Biochemist: The target is a bacterial ABM domain-containing protein.

Target sequence: MFVVLYRWSLIHGAEESFVSAWQEVTKYFLDNFDSLGSRLHKGDDGIWYAYAQWKSAEQRNFAAENSPDLEDVFKQMRNATKERYSEIVLDIHSDLLKRGNLD

Starting minibinder sequence: NLPGDTPAEGARKRREINNILHEISLAFSKAGIIPSDEEVERIRAELRAMARRRGLSVEYLDRRVDHLKGVFRERRAAAQ

Computed backbone of the complex, before any changes:
Amino acid sequence: MFVVLYRWSLIHGAEESFVSAWQEVTKYFLDNFDSLGSRLHKGDDGIWYAYAQWKSAEQRNFAAENSPDLEDVFKQMRNATKERYSEIVLDIHSDLLKRGNLD
Amino acid sequence: NLPGDTPAEGARKRREINNILHEISLAFSKAGIIPSDEEVERIRAELRAMARRRGLSVEYLDRRVDHLKGVFRERRAAAQ
Repeated sequence: MFVVLYRWSLIHGAEESFVSAWQEVTKYFLDNFDSLGSRLHKGDDGIWYAYAQWKSAEQRNFAAENSPDLEDVFKQMRNATKERYSEIVLDIHSDLLKRGNLD
Repeated sequence: NLPGDTPAEGARKRREINNILHEISLAFSKAGIIPSDEEVERIRAELRAMARRRGLSVEYLDRRVDHLKGVFRERRAAAQ
């Protein structure tokens, strides 16, 4: 299990552009590279956070390196970003989140 | 996607191809080997046969292998 937290500050007024591109990247990784999913958050500090899970760091890195179809989408994300902070790798130490109903 | 595939079936097949390519790339990395263009072409031929047997898109596979070949070329250049 590889867990990572991504962090960005965004250019003012570029939030919708960023979110649209982020969603496209995330769906692409879910559909094509067996990502375990991600959640995007707007922090109350004004920083944007994405919590992401992969089976391994190597699988995440392979997906990132082998997605030329996303070149324009990555550019859209970069163009909306004021600053991208260093990623934080996390180890799940305890998991007590409620699981939703699978109706 | 191949003709007749639902979006979910297409995605599953693309994931299968990309998982196989990931495992191949990882195996070379663990061995400390960067494959030559010629070795990549030999691997492609084997993967095409596999794709046909499993009903996977040979066209999609070829696009993925083309890109991965470029990745290996960049790694060879950086190692020099």

Structural biologist: All structures and binding outcomes here are computed predictions, with no experiment to support them.

Biochemist: What does the first step, R14F in the binder's helix 1, do?

Structural biologist: Predicted affinity falls sharply. Arg14 hydrogen-bonds to the target's Asn32, which phenylalanine only grazes. The binder's Arg64 gains a contact with target Pro68, but that apparently cannot make up for the lost bond.

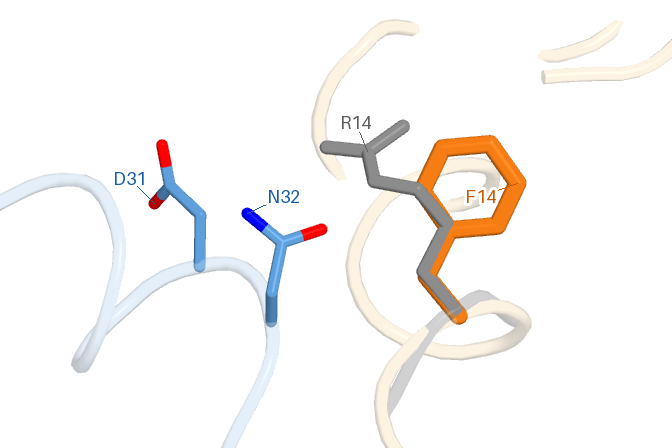
R14F near target Asp31 and Asn32, with the old side chain in gray, the new one in orange and target residues in blue. In every panel, a dashed line is a polar contact in that particular model; a bond that most other predictions lack is treated as absent in the text.

Biochemist: And Y60T, in helix 3?

Structural biologist: It brings a large fall in predicted affinity. Tyr60 only brushes target Asn32, threonine has no lasting contact, and binder Arg64 gains a hydrogen bond to target Tyr28. These changes hardly explain so large a loss; perhaps the ring supports the binder's own fold.

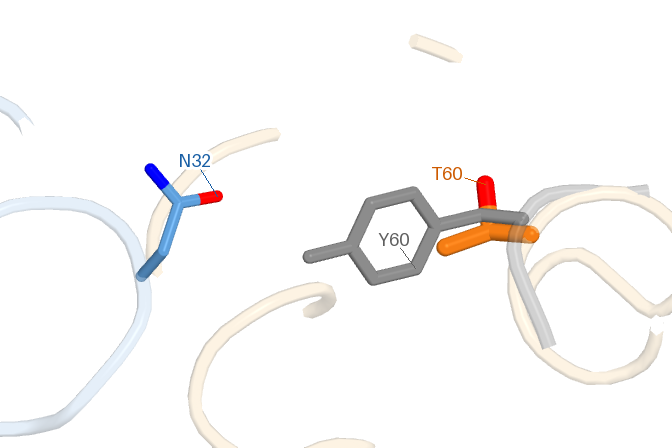
Y60T beside target Asn32.

Biochemist: What about S25V, Y60G and R64Y together?

Structural biologist: Predicted affinity falls steeply, and no reliable binding arrangement emerges. In the parent, meaning the best design so far, Ser25 rests against target Phe62, while Arg64 bonds to the backbone of target Asn66 and pairs with target Asp69. Tyrosine lacks the charge for that salt bridge, and glycine may loosen helix 3, but the effects cannot be separated.

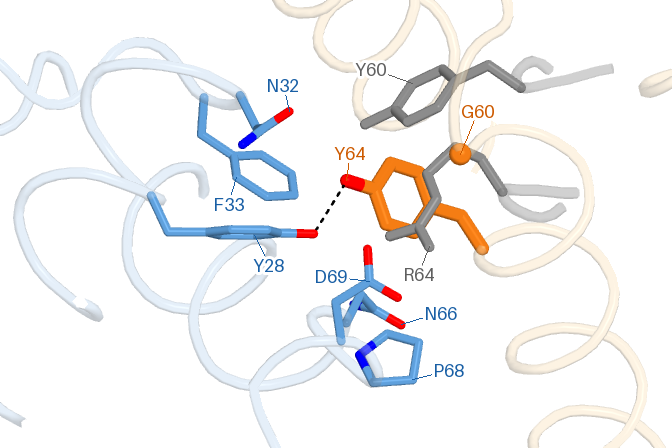
R64Y and Y60G with target Tyr28, Asn32, Phe33, Asn66, Pro68 and Asp69.

Biochemist: How do N18R, N19F and L68G fare?

Structural biologist: Predicted affinity falls far below the parent's, and the binder's placement becomes uncertain. In helix 1, Asn18 normally hydrogen-bonds to the backbone of target Asn32, and Asn19 to target Asp34. In helix 3, Leu68 skims target Phe62 and Asn66. Bulkier replacements could disrupt those bonds, or glycine could destabilize its helix.

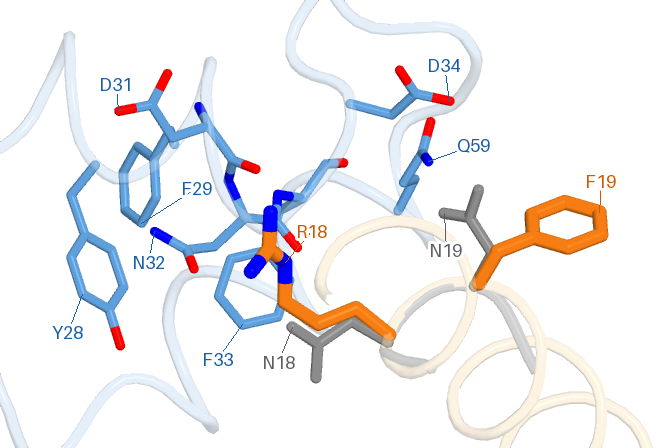
N18R and N19F, overlaid on the parent's pose, near target residues including Asn32, Phe33 and Asp34.

Biochemist: What happens with N19R, R53A and V71L?

Structural biologist: Predicted affinity rises, and this becomes the parent. Arg19 lies against target Asp34 and forms a salt bridge where asparagine offers a hydrogen bond. Leu71, in helix 3, keeps valine's contact with target Glu65. Position 53, in helix 2, has no stable target contact before or after. The new charge pair is a plausible cause, though this step does not isolate it.

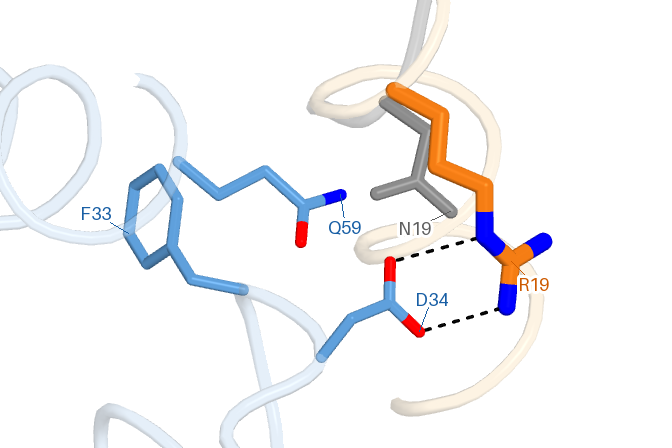
N19R with target Phe33, Asp34 and Gln59.

Biochemist: On that parent, what do R15Q, S25A and Y60G do?

Structural biologist: They make predicted affinity fall heavily, leaving no dependable model of the complex. The parent's Arg15, in helix 1, lies across target Asp31, Asn32 and Asp34, bonding to the backbone of the first and forming a salt bridge with the last. Neutral glutamine cannot supply that charge, although the lost serine hydroxyl or tyrosine ring may matter too.

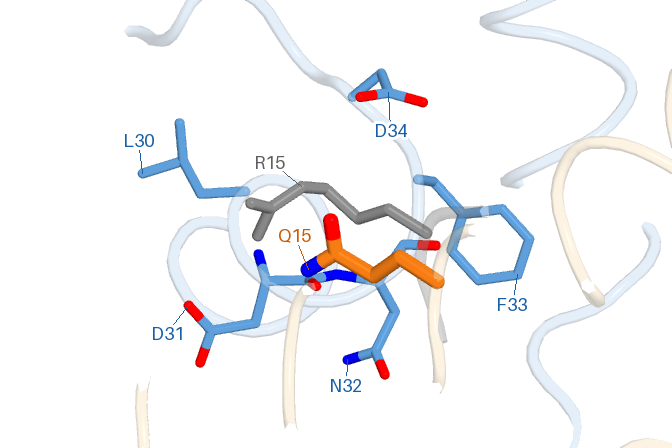
R15Q, overlaid on the parent's pose, beside target Leu30 through Asp34.

Biochemist: And S25N, L26K and L71Q?

Structural biologist: The fall in predicted affinity is large. Asn25 still meets target Phe62, but Lys26 gives up leucine's packing against target Glu58. Gln71 trades packing against target Glu65 for a hydrogen bond to its backbone, and binder Arg75 loses its salt bridge to that glutamate. The new bond seems too little compensation.

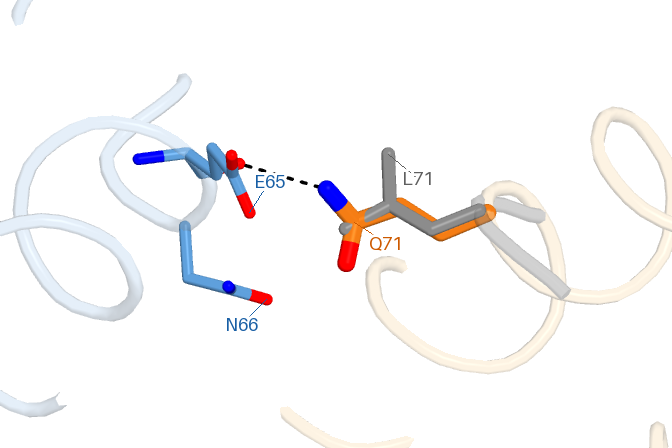
L71Q near target Glu65 and Asn66.

Biochemist: What does the single substitution L21S do in helix 1?

Structural biologist: Predicted affinity falls markedly. Both the parent's leucine and the serine make only glancing contact with target Phe62, but other positions change. Binder Arg19 and Leu26 lose their packing against target Asp34 and Glu58, respectively, and binder Arg64 loses its bridge to target Asp69. This suggests that Leu21 helps hold the binding helices in place.

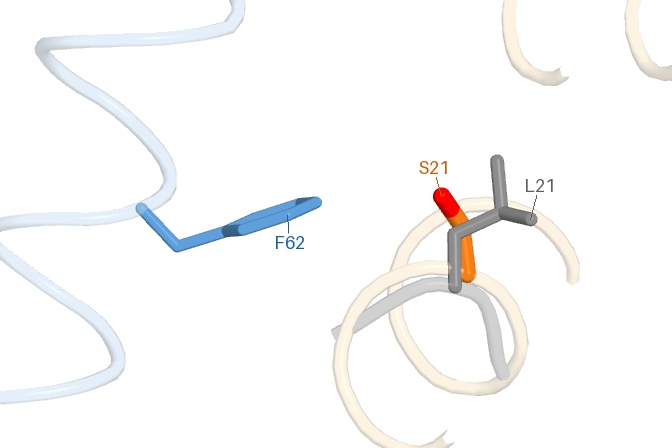
L21S beside target Phe62.

Biochemist: What about L21Q at the same position?

Structural biologist: Predicted affinity again falls a long way, this time without a trustworthy pose. Glutamine is closer to leucine in size, yet polar like serine, so hydrophobic character is probably what matters here.

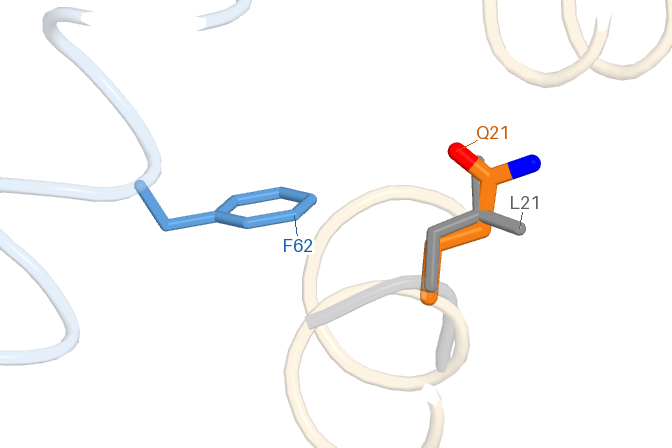
L21Q, overlaid on the parent's pose, beside target Phe62.

Biochemist: What comes of R19D, H22F and L68I?

Structural biologist: Predicted affinity is about unchanged, so the parent stays. Asp19 replaces a salt bridge with a like charge near target Asp34, and binder Arg15 loses its bridge there too. Phe22, in helix 1, keeps histidine's contacts with target Glu58, Gln59 and Phe62, while Ile68 meets that phenylalanine more fully than leucine does. Better packing may offset poorer electrostatics.

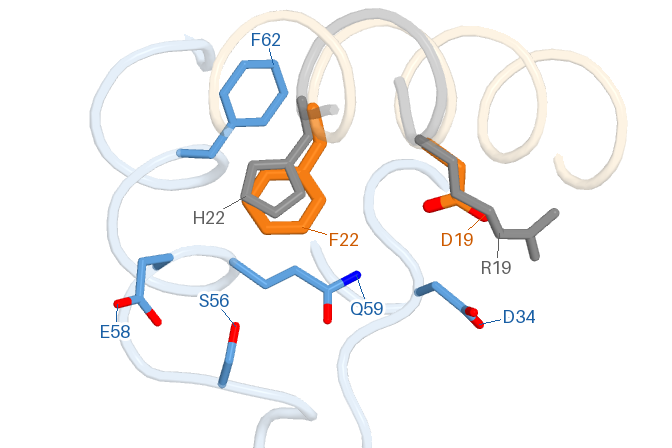
H22F and R19D with target Asp34, Ser56, Glu58, Gln59 and Phe62.

Biochemist: How does R19K compare with the parent?

Structural biologist: Its predicted affinity falls sharply. Lysine keeps the positive charge but scarcely reaches target Asp34, and the salt bridge disappears. Arginine's longer reach and broad guanidinium group may suit this gap, so charge alone seems insufficient.

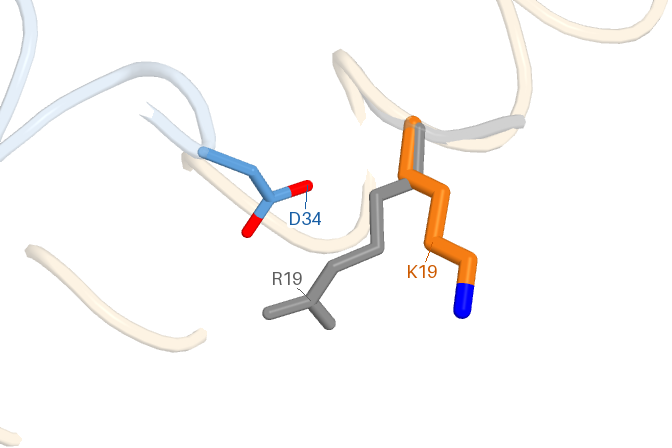
R19K beside target Asp34.

Biochemist: And R75E, in helix 3?

Structural biologist: Predicted affinity falls. Arg75 forms a salt bridge with target Glu65, whereas the new glutamate makes no persistent target contact. Turning an attractive charge pair into two negative charges is the likely cost.

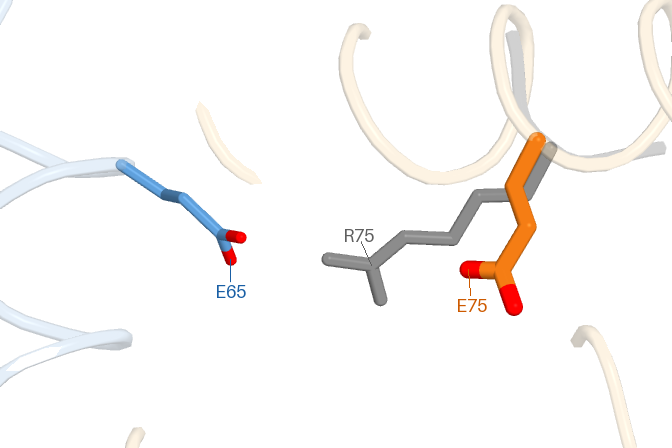
R75E beside target Glu65.

Biochemist: What does R15L do?

Structural biologist: It causes a steep fall in predicted affinity. Leucine nestles against target Asn32, Phe33 and Asp34, but lacks arginine's salt bridge and its hydrogen bond to the backbone of target Asp31. Binder His22 also loses contact with target Glu58, while binder Arg64 picks up target Pro68. Nonpolar packing appears a poor replacement on this acidic patch.

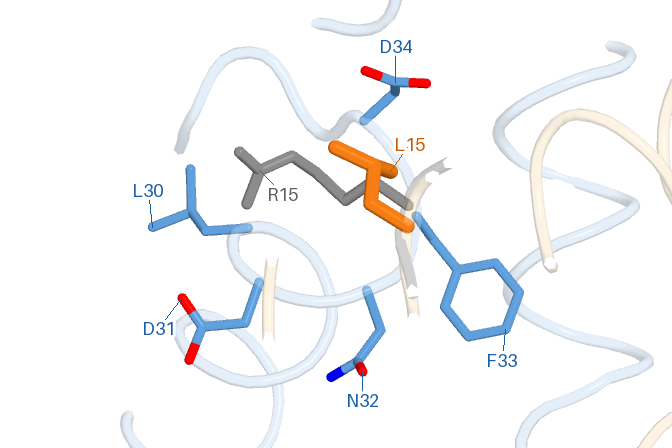
R15L with target Leu30 through Asp34.

Biochemist: What about R14Q, H22W and L71T in one step?

Structural biologist: Predicted affinity falls greatly, and the binder cannot be placed with confidence. Shorter glutamine may miss target Asn32, tryptophan may crowd the site by target Phe62, and threonine offers less surface to target Glu65. With no reliable new contacts, these remain guesses.

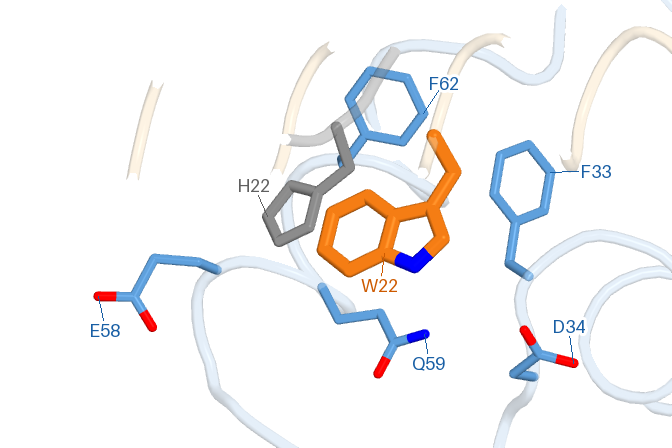
H22W with target Phe33, Asp34, Glu58, Gln59 and Phe62.

Biochemist: And L71M?

Structural biologist: Here predicted affinity falls. Methionine lies against target Glu65 as leucine does, but binder Leu26 loses contact with target Glu58. The more flexible side chain might shift the binder's seating, though the local contacts do not explain the loss.

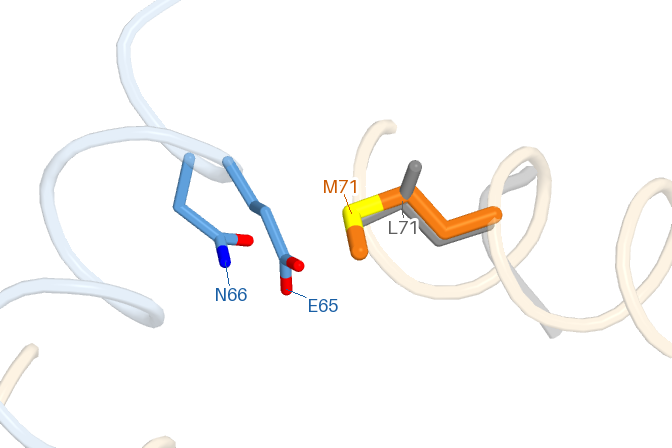
L71M near target Glu65 and Asn66.

Biochemist: What does H22F do alone?

Structural biologist: Predicted affinity rises, and the substitution joins the parent. Phenylalanine touches the same target residues as histidine: Glu58, Gln59 and Phe62. Its nonpolar ring probably fits better against the target's aromatic ring and the carbon portions of the other two side chains. That supports the idea that it offsets a cost from R19D in the earlier combination.

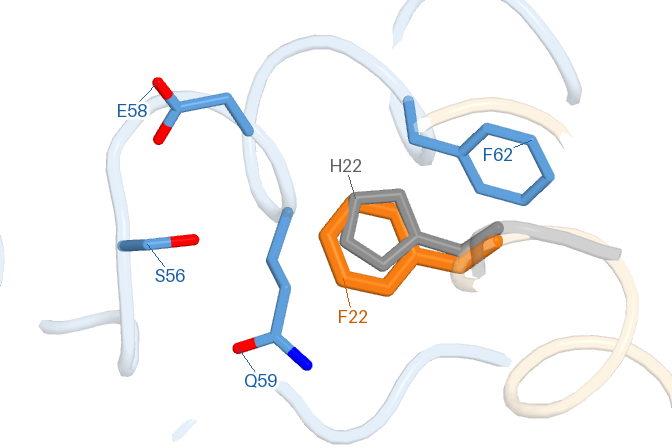
H22F with target Ser56, Glu58, Gln59 and Phe62.

Biochemist: From there, what happens with F22T?

Structural biologist: Predicted affinity falls by a wide margin. Threonine still touches target Gln59 and Phe62 but loses target Glu58. Although binder Leu21 now presses against target Phe62, a small polar side chain seems unable to replace the ring's broad surface.

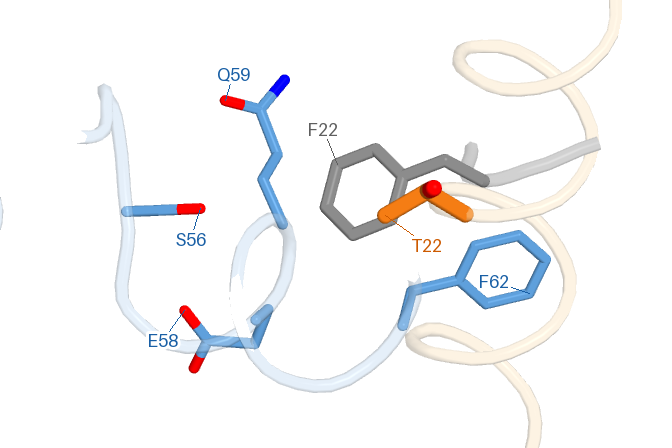
F22T with target Ser56, Glu58, Gln59 and Phe62.

Biochemist: And L71K?

Structural biologist: Predicted affinity holds roughly level, and the parent keeps Leu71. Lysine only brushes target Glu65 and Asn66, forming no salt bridge. Close packing here therefore seems dispensable, and the contacts leave unclear why lysine is tolerated when methionine is not.

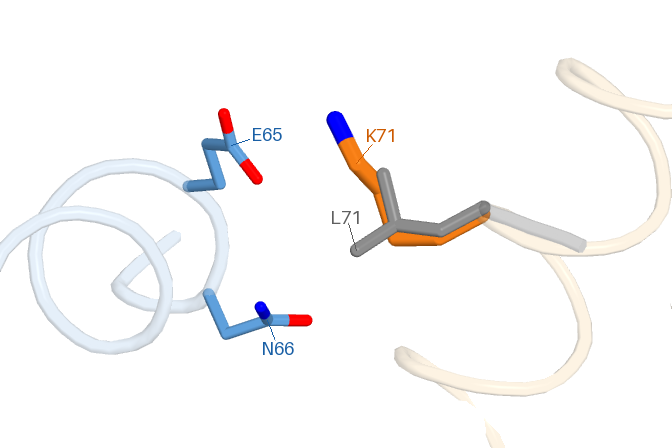
L71K near target Glu65 and Asn66.

Biochemist: Which design is best overall?

Structural biologist: The one carrying N19R, H22F, R53A and V71L. Its predicted affinity is far above the starting design's, and its interface is modelled with confidence.

Final sequence: NLPGDTPAEGARKRREINRILFEISLAFSKAGIIPSDEEVERIRAELRAMARARGLSVEYLDRRVDHLKGLFRERRAAAQ

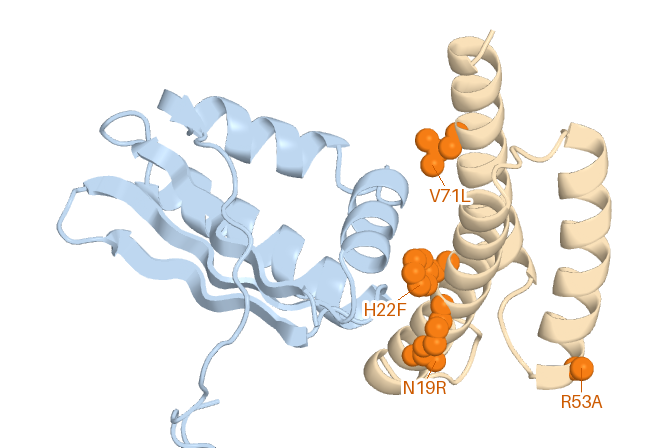
The whole final complex, with the target in pale blue, the binder in pale orange and side chains that differ from the start as orange spheres.

Biochemist: So what does this target want from a binder?

Structural biologist: The predictions favor a helix 1 that serves two patches. Facing the target's Asp31 to Asp34 stretch, it needs hydrogen-bond donors and positive charge, supplied by binder Arg14, Arg15, Asn18 and Arg19. Facing target Glu58, Gln59 and Phe62, it does best with phenylalanine at position 22, flanked by binder Ser25 and Leu26, with hydrophobic Leu21 as a likely support.

On helix 3, the favored design pairs Arg64 with target Asp69 and Arg75 with target Glu65. Binder His67 bonds to that glutamate's backbone, and Leu71 rests against it, although lysine does about as well at 71. Binder Tyr60 is worth keeping despite its slight contact.

The predictions argue against nonpolar replacements for the binder's Arg14 or Arg15, lysine at 19, a polar residue at 21, threonine at 22 or 60, methionine at 71, and negative charges facing the target's acidic side chains.